Mutational analysis of a minibinder against a Weeksella DUF4157 domain

The target is a DUF4157 domain-containing protein from Weeksella.

Target sequence: MWTIVSKYFLNKNVVAMAIFPFIIVREAKTKNNLRTMNHETIHLVQQVELLWFIFFVWYLAEFTIRLCITRNASEAYRTISFEREAYENDDNLDYLKTRKFFSFIKYL

Starting binder sequence: DEEKEERKKDIKKIEKILKRLEKKKKKSGNNVIARIIIELVIIVAKELLKNNPDDPIVQRMIQILMIILEAIEAAEKKEPG

Here is the predicted structure of the unmutated complex.
């Protein structure tokens, strides 16, 4: 897995984003934030499981459903199964060692 | 004021995305999977217009929309007559 430091590949105000096989960070200091890096690495695994393109389509579909339920974009984002898995486990740096395939399904 | 001007720029960006999507929707009329994906992107883009574009969540969603749109356009590029 490779980390790219670039503000040009990220939309404004986005700190980090996982696009397999890369984690793109806005600032080099983000590479030292182990929680953020683990969070994005969880997303890389999710993208591999769903063949990259299906991940993003599923992400949008789920976002739309959550947005209809919560009527709040921030809450919709935080309740997406991919994001719930990542947020609940990003402080466990050993999480990916024991993660079972398709674990995001448990967070639907 | 300056905040209002920035919002106008971001709204126009989303509106441009919507115009591209409506064009793609017409071209994909026979492909059910492509049509579903394009409809989904249109729904999300319209909802993002209701939100503050300075929000990093909104910007992340816009970036995901562009990823999907670019992938669709790349696939079409392989098949122009």
């Amino acid at each position: 897995m490779w980390t790219i430091v670039s503000k040009y590949f990220l939309n404004k105000n986005v700190v980090a984003m996982a696009i397999f096989p890369f984690i793109i960070v806005r600032e080099a200091k983000t590479k030292n934030n182990l929680r953020t890096m683990n969070h994005e690495t969880i997303h890389l695994v999710q993208q591999v499981e769903l063949l990259w393109f299906i991940f993003f389509v599923w992400y949008l579909a789920e976002f739309t459903i959550r947005l209809c339920i919560t009527r709040n974009a921030s809450e919709a984002y935080r309740t997406i199964s991919f994001e719930r898995e990542a947020y609940e486990n990003d402080d466990n740096l050993d999480y990916l060692k024991t993660r079972k395939f398709f674990s995001f399904i448990k967070y639907l | 004021d300056e905040e209002k001007e920035e919002r106008k720029k971001d709204i126009k960006k989303i509106e441009k995305i919507l115009k591209r999507l409506e064009k793609k929707k017409k071209k994909s009329g026979n492909n059910v999977i492509a049509r579903i994906i394009i409809e989904l992107v249109i729904i999300v883009a319209k909802e993002l217009l209701k939100n503050n574009p300075d929000d990093p969540i909104v910007q992340r969603m816009i970036q995901i929309l562009m990823i999907i749109l670019e992938a669709i356009e790349a696939a079409e590029k392989k098949e122009p007559g």

All structures and binding outcomes described here are computed predictions, and none has been measured experimentally.

The first variant carries the binder mutations E47→L + Q63→I, and its predicted affinity is higher than that of the starting design. In helix 2, L47 rests against target T64, whereas E47 lay against target L67. In helix 3, Q63 hydrogen-bonded to the backbone of target F9 and N11, while I63 makes nonpolar contact with target F9 and M17. Hydrophobic burial plausibly outweighs the lost hydrogen bonds, although the two mutations cannot be judged separately. This variant becomes the parent, the design on which further mutations are made.

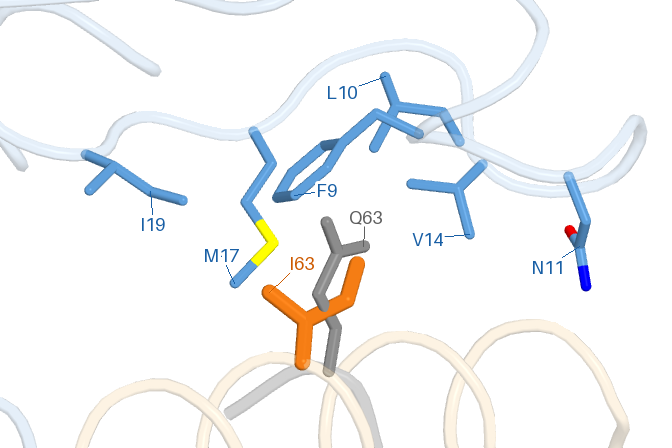
Binder Q63→I near target F9, N11 and M17, with the old side chain in gray, the new one in orange and target residues in blue. The close-ups each come from a single predicted structure, whose polar contacts are dashed; the description keeps to bonds found in a majority of the models.

With R60→N + M61→R, the modelled interaction gets much weaker, and the binder has no reliable placement. In the parent, helix 3 residue R60 hydrogen-bonds to the backbone of target A16 and lies along target Y77, while M61 meets target Y59 and F63. Asparagine may be too short for the first role, and arginine brings a charge to an aromatic patch. The parent is kept.

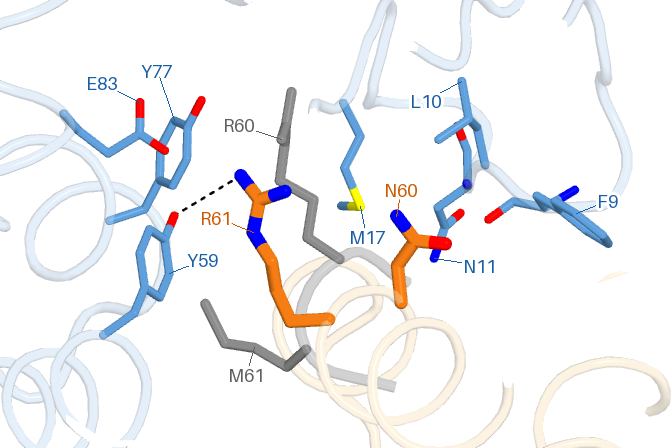
Binder R60→N + M61→R near target M17, Y59, Y77 and E83.

L48→F + A71→L also gives far lower predicted affinity, with no dependable model of the complex. The parent's L48, in helix 2, contacts target F63, and its A71, in helix 3, contacts target F53. Both replacements are hydrophobic but larger, so crowding at either site is possible. Neither is retained.

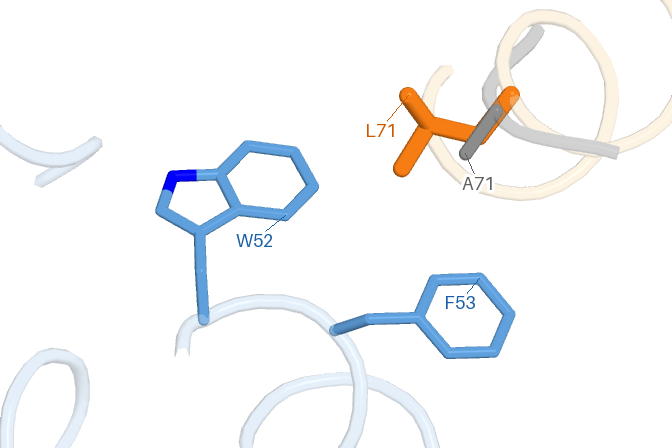
Binder A71→L beside target W52 and F53.

For P56→K + I67→L, the modelled interaction weakens sharply and the binding geometry is uncertain. Near the start of helix 3, the parent's P56 touches target N13, and farther along, I67 sits among target I19, W52 and F56. The variant adds a charge at one site and alters side-chain branching at the other, and does not reveal which matters. It is discarded.

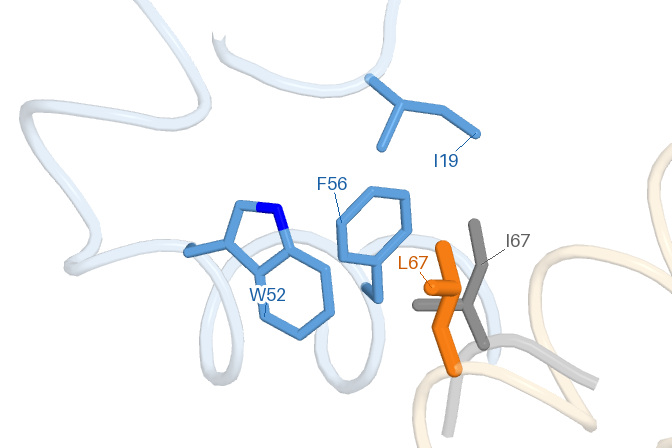
Binder I67→L among target I19, W52 and F56.

R60→I + I63→V lowers predicted affinity greatly, leaving the binder without a well-defined position. Isoleucine cannot replace the hydrogen bond from the R60 side chain to the backbone of target A16, and the shorter valine may fill less of the space beside target F9 and M17. The parent stands.

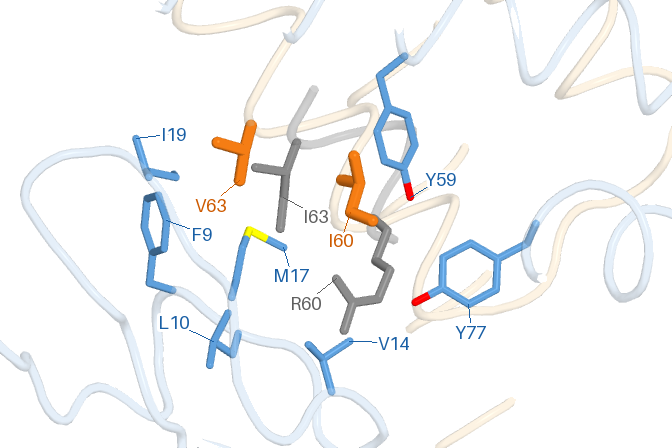
Binder R60→I + I63→V near target F9, V14, M17 and Y77.

E2→K + D54→Q + I67→L leaves predicted affinity essentially unchanged. Helix 1 loses the salt bridge from E2 to target K12, and loop position 54 exchanges a hydrogen bond to target S74 for a backbone hydrogen bond to target N13. L67 keeps the same target neighbors as I67, namely I19, W52 and F56. Leucine thus appears acceptable here, pointing to P56→K as the likelier cause of the earlier loss. The variant is not adopted.

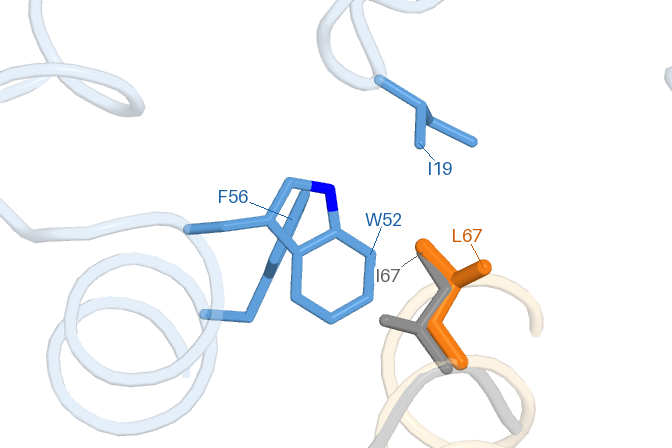
Binder I67→L with target I19, W52 and F56.

The modelled interaction becomes much weaker with I67→E + A71→E, and no credible complex emerges. In the parent, these helix 3 positions face a nonpolar surface formed by target I19, W52, F53 and F56. Burying carboxylates there would cost their hydration with little in return, a likely reason for the result. Both mutations are dropped.

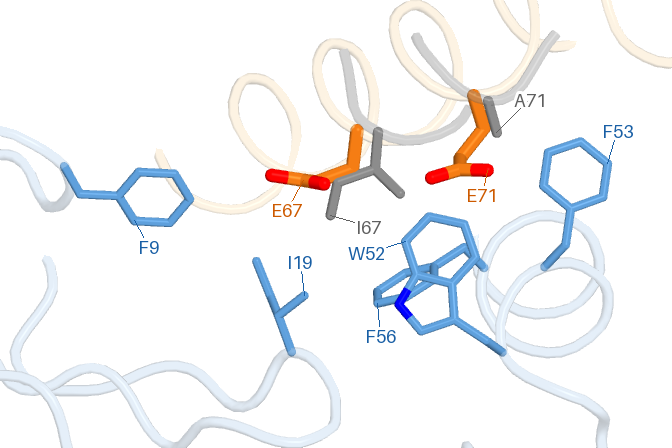
Binder I67→E + A71→E near target I19, W52, F53 and F56.

I37→N + D55→H has lower predicted affinity than the parent. In helix 2, N37 still touches target F53, but a polar amide is a poorer partner for that ring than isoleucine. At the start of helix 3, H55 preserves the hydrogen bond to target N13 and also leans against it. Reduced hydrophobicity at position 37 is a reasonable explanation, though it is not tested alone. The parent remains.

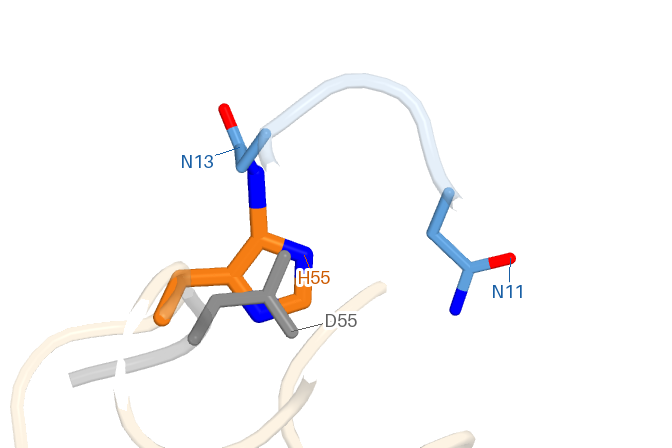
Binder D55→H beside target N11 and N13.

After L40→I + I64→P, predicted affinity is far lower and the model cannot settle on a bound arrangement. The parent's L40, in helix 2, contacts target A61, and its I64 is surrounded by target M17, F56, Y59 and L60. Proline would remove much of that contact and probably distort the middle of helix 3, although L40→I may contribute too. The variant is rejected.

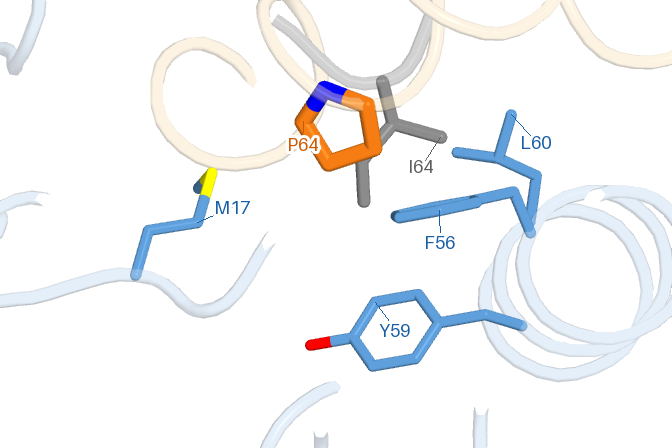
Binder I64→P among target M17, F56, Y59 and L60.

I37→L + I57→R + I64→M makes the modelled interaction much weaker. Binder L37 stays against target F53, but M64 no longer reaches target L60. Early in helix 3, R57 keeps the contacts of I57 with target S74 and Y77, loses those with target F63 and A73, and brings a positive charge close to target R78. Repulsion and poorer nonpolar contact may both contribute, and none of these mutations is kept.

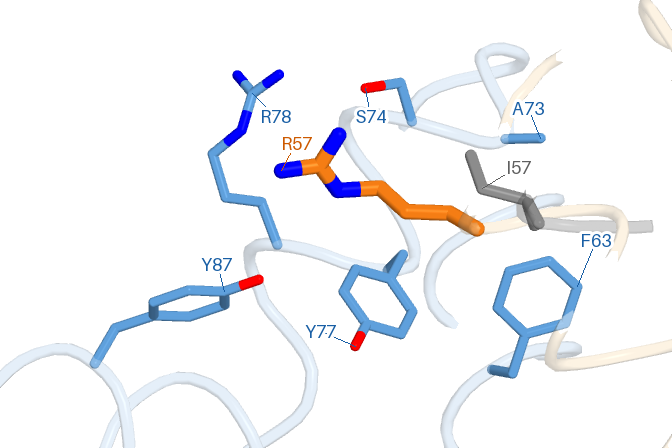
Binder I57→R near target F63, S74, Y77 and R78.

Predicted affinity falls with I37→T + I67→W. The smaller, more polar T37 still meets target F53. Binder W67 retains target I19 and reaches target M17, but loses target W52 and F56, suggesting that its large ring does not fit where isoleucine or leucine does. Binder D54 and D55 also lose their hydrogen bonds to target S74 and N13, respectively. The parent is unchanged.

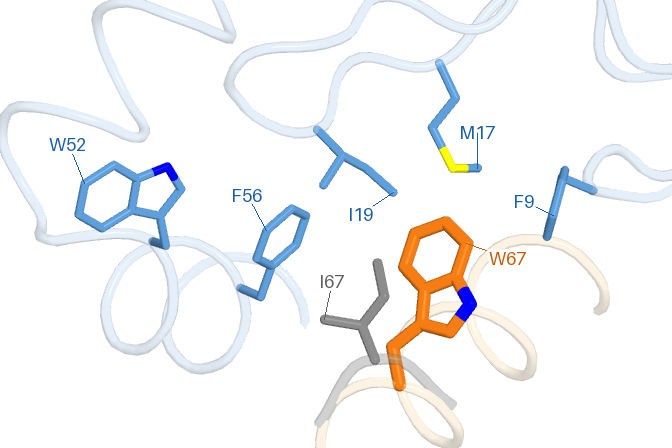
Binder I67→W near target M17, I19, W52 and F56.

With E3→D + P56→M, the modelled interaction gets stronger. In helix 1, D3 forms a salt bridge with target K12, where E3 had no persistent partner. M56 keeps the proline's contact with target N13 and extends to target Y77, whose ring suits a flexible nonpolar side chain. Binder Q59 also gains hydrogen bonds to target N13, while D55 loses its own. Either mutation could account for the gain, and both enter the new parent.

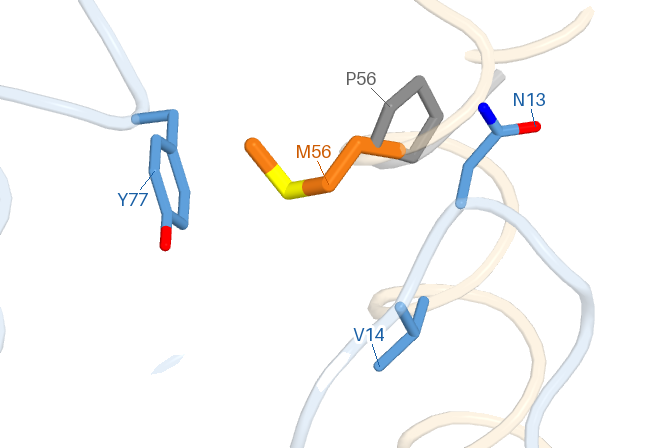
Binder P56→M near target N13, V14 and Y77.

V44→A + D55→N raises predicted affinity. In helix 2, A44 touches target L60 as V44 did, and N55 lies against target N13 as D55 did. Binder L65 regains contact with target L60, perhaps because the smaller alanine allows a closer approach, but the contacts do not clearly explain the improvement. This variant becomes the parent.

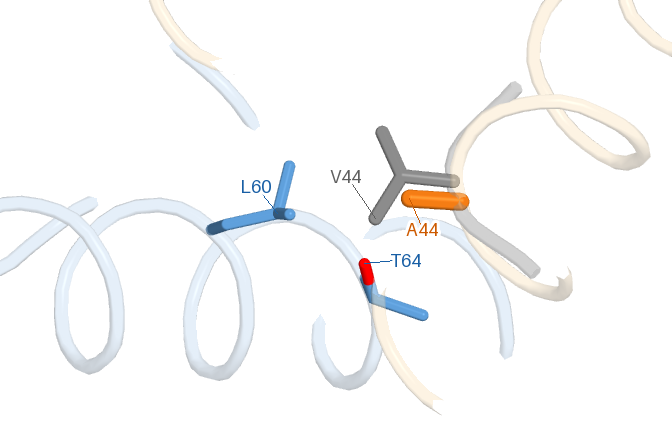
Binder V44→A beside target L60 and T64.

N51→I + M56→E + R60→K yields a much weaker modelled interaction, with the binder's position unresolved. In the parent, N51 in helix 2 touches target L67, M56 meets target N13 and Y77, and R60 lies against target V14 and Y77 while hydrogen-bonding to the backbone of target A16. Like the earlier lysine, glutamate may be poorly suited to position 56, but any of the mutations could be responsible. All are discarded.

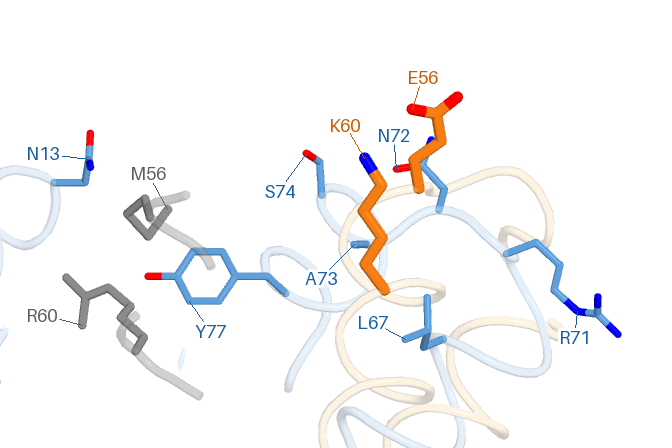
Binder R60→K + M56→E, overlaid on the parent's pose, near target N13, S74 and Y77.

For L40→I + A71→V, predicted affinity is far lower and no trustworthy placement is found. The parent's L40 fits against target L60, A61 and T64, and its A71 against target F53. Both replacements branch close to the backbone, which can alter a helix's fit even when hydrophobicity is preserved. The parent is retained.

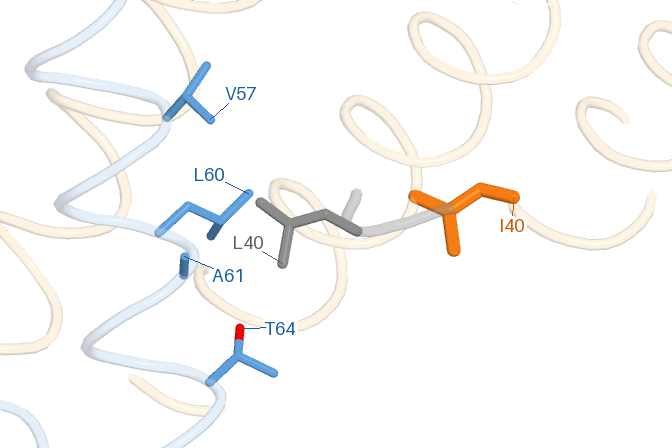
Binder L40→I, overlaid on the parent's pose, near target V57, L60, A61 and T64.

L40→F + Q59→R greatly weakens the modelled interaction, and the bound geometry is again uncertain. Phenylalanine may be too bulky for the leucine's site beside target L60, A61 and T64. In helix 3, arginine replaces a neutral amide that lies against target N11 and N13, adding length and charge. Their effects cannot be separated, and neither is carried forward.

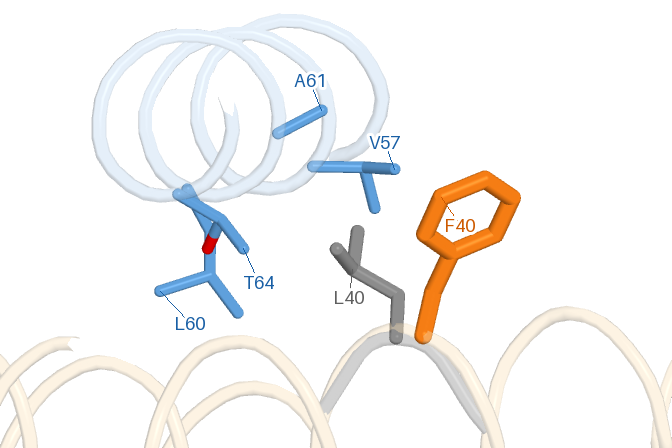
Binder L40→F, overlaid on the parent's pose, near target V57, L60, A61 and T64.

Predicted affinity is higher with D54→P + R60→K + A71→V. Loop position 54 only grazes the target before and after, so any benefit of proline may come from stiffening the loop. K60 stays against target V14 and Y77 but hydrogen-bonds to Y77 in place of the A16 backbone. V71 adds target W52 to the existing contact with target F53. The gain cannot be assigned to one mutation, but it suggests that the earlier losses involving R60→K and A71→V arose from the accompanying changes, including L40→I. This variant is the new parent.

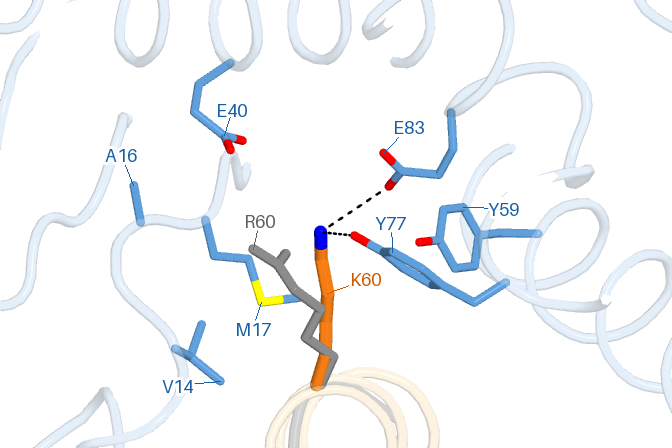
Binder R60→K near target V14, A16, Y77 and E83.

E6→I + E76→D leaves the modelled interaction about as strong as before. In helix 1, I6 rests against target K12, where E6 only brushed target N11 and K12. Position 76 in helix 3 has no lasting target contact with either side chain. Both sites appear peripheral, and the parent is kept.

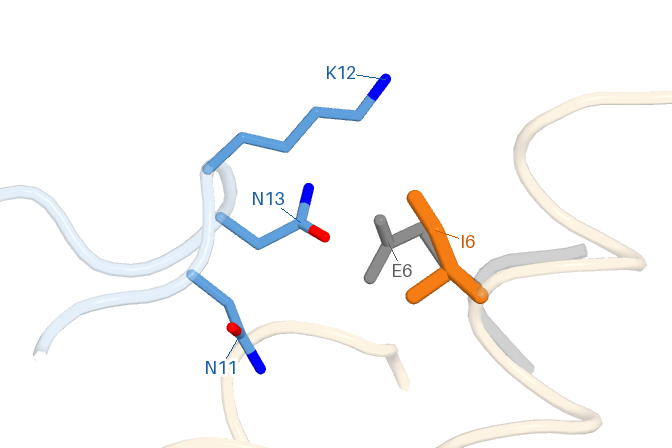
Binder E6→I near target N11, K12 and N13.

The best design therefore carries E3→D + V44→A + E47→L + D54→P + D55→N + P56→M + R60→K + Q63→I + A71→V. Its predicted affinity is far higher than that of the starting design, and its interface is modelled with confidence.

Final binder sequence: DEDKEERKKDIKKIEKILKRLEKKKKKSGNNVIARIIIELVIIAAKLLLKNNPPNMIVQKMIIILMIILEVIEAAEKKEPG

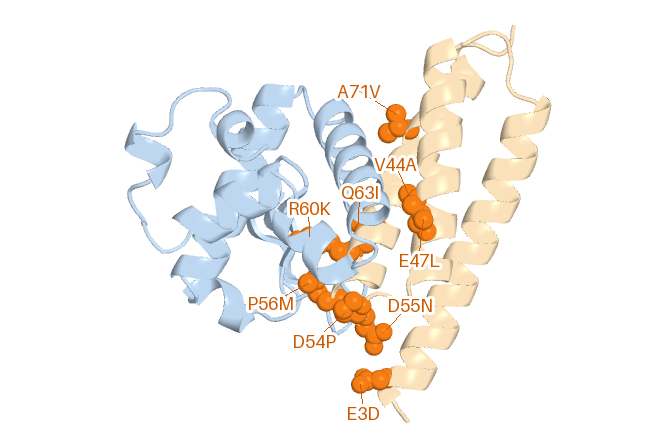
The final complex, with the target in pale blue, the binder in pale orange and side chains that differ from the start as orange spheres.

Against this target, the predictions favor a largely aliphatic face on binder helices 2 and 3. Binder I63, I64, I67, I68 and V71 cover target F9, M17, I19, W52, F53, F56 and Y59, with leucine apparently tolerated at binder position 67. Binder I37, L40, A44 and L65 meet the stretch from target F53 to T64, where leucine at binder position 40 and a small residue at 44 are preferred. Binder L48, I57 and M61 gather around target F63. At the more polar edge, the favored arrangement has binder N55 and Q59 beside target N13, with nonpolar M56 and a long hydrogen-bond donor, lysine or arginine, at position 60 against target Y77.

Because the mutations are tested in combination, the cautions remain inferences. The predictions disfavor charge at binder positions 56, 57, 61, 67 and 71, polar residues at 37, short side chains at 60, proline in the middle of helix 3, isoleucine at 40, and aromatic bulk at 40, 48 or 67.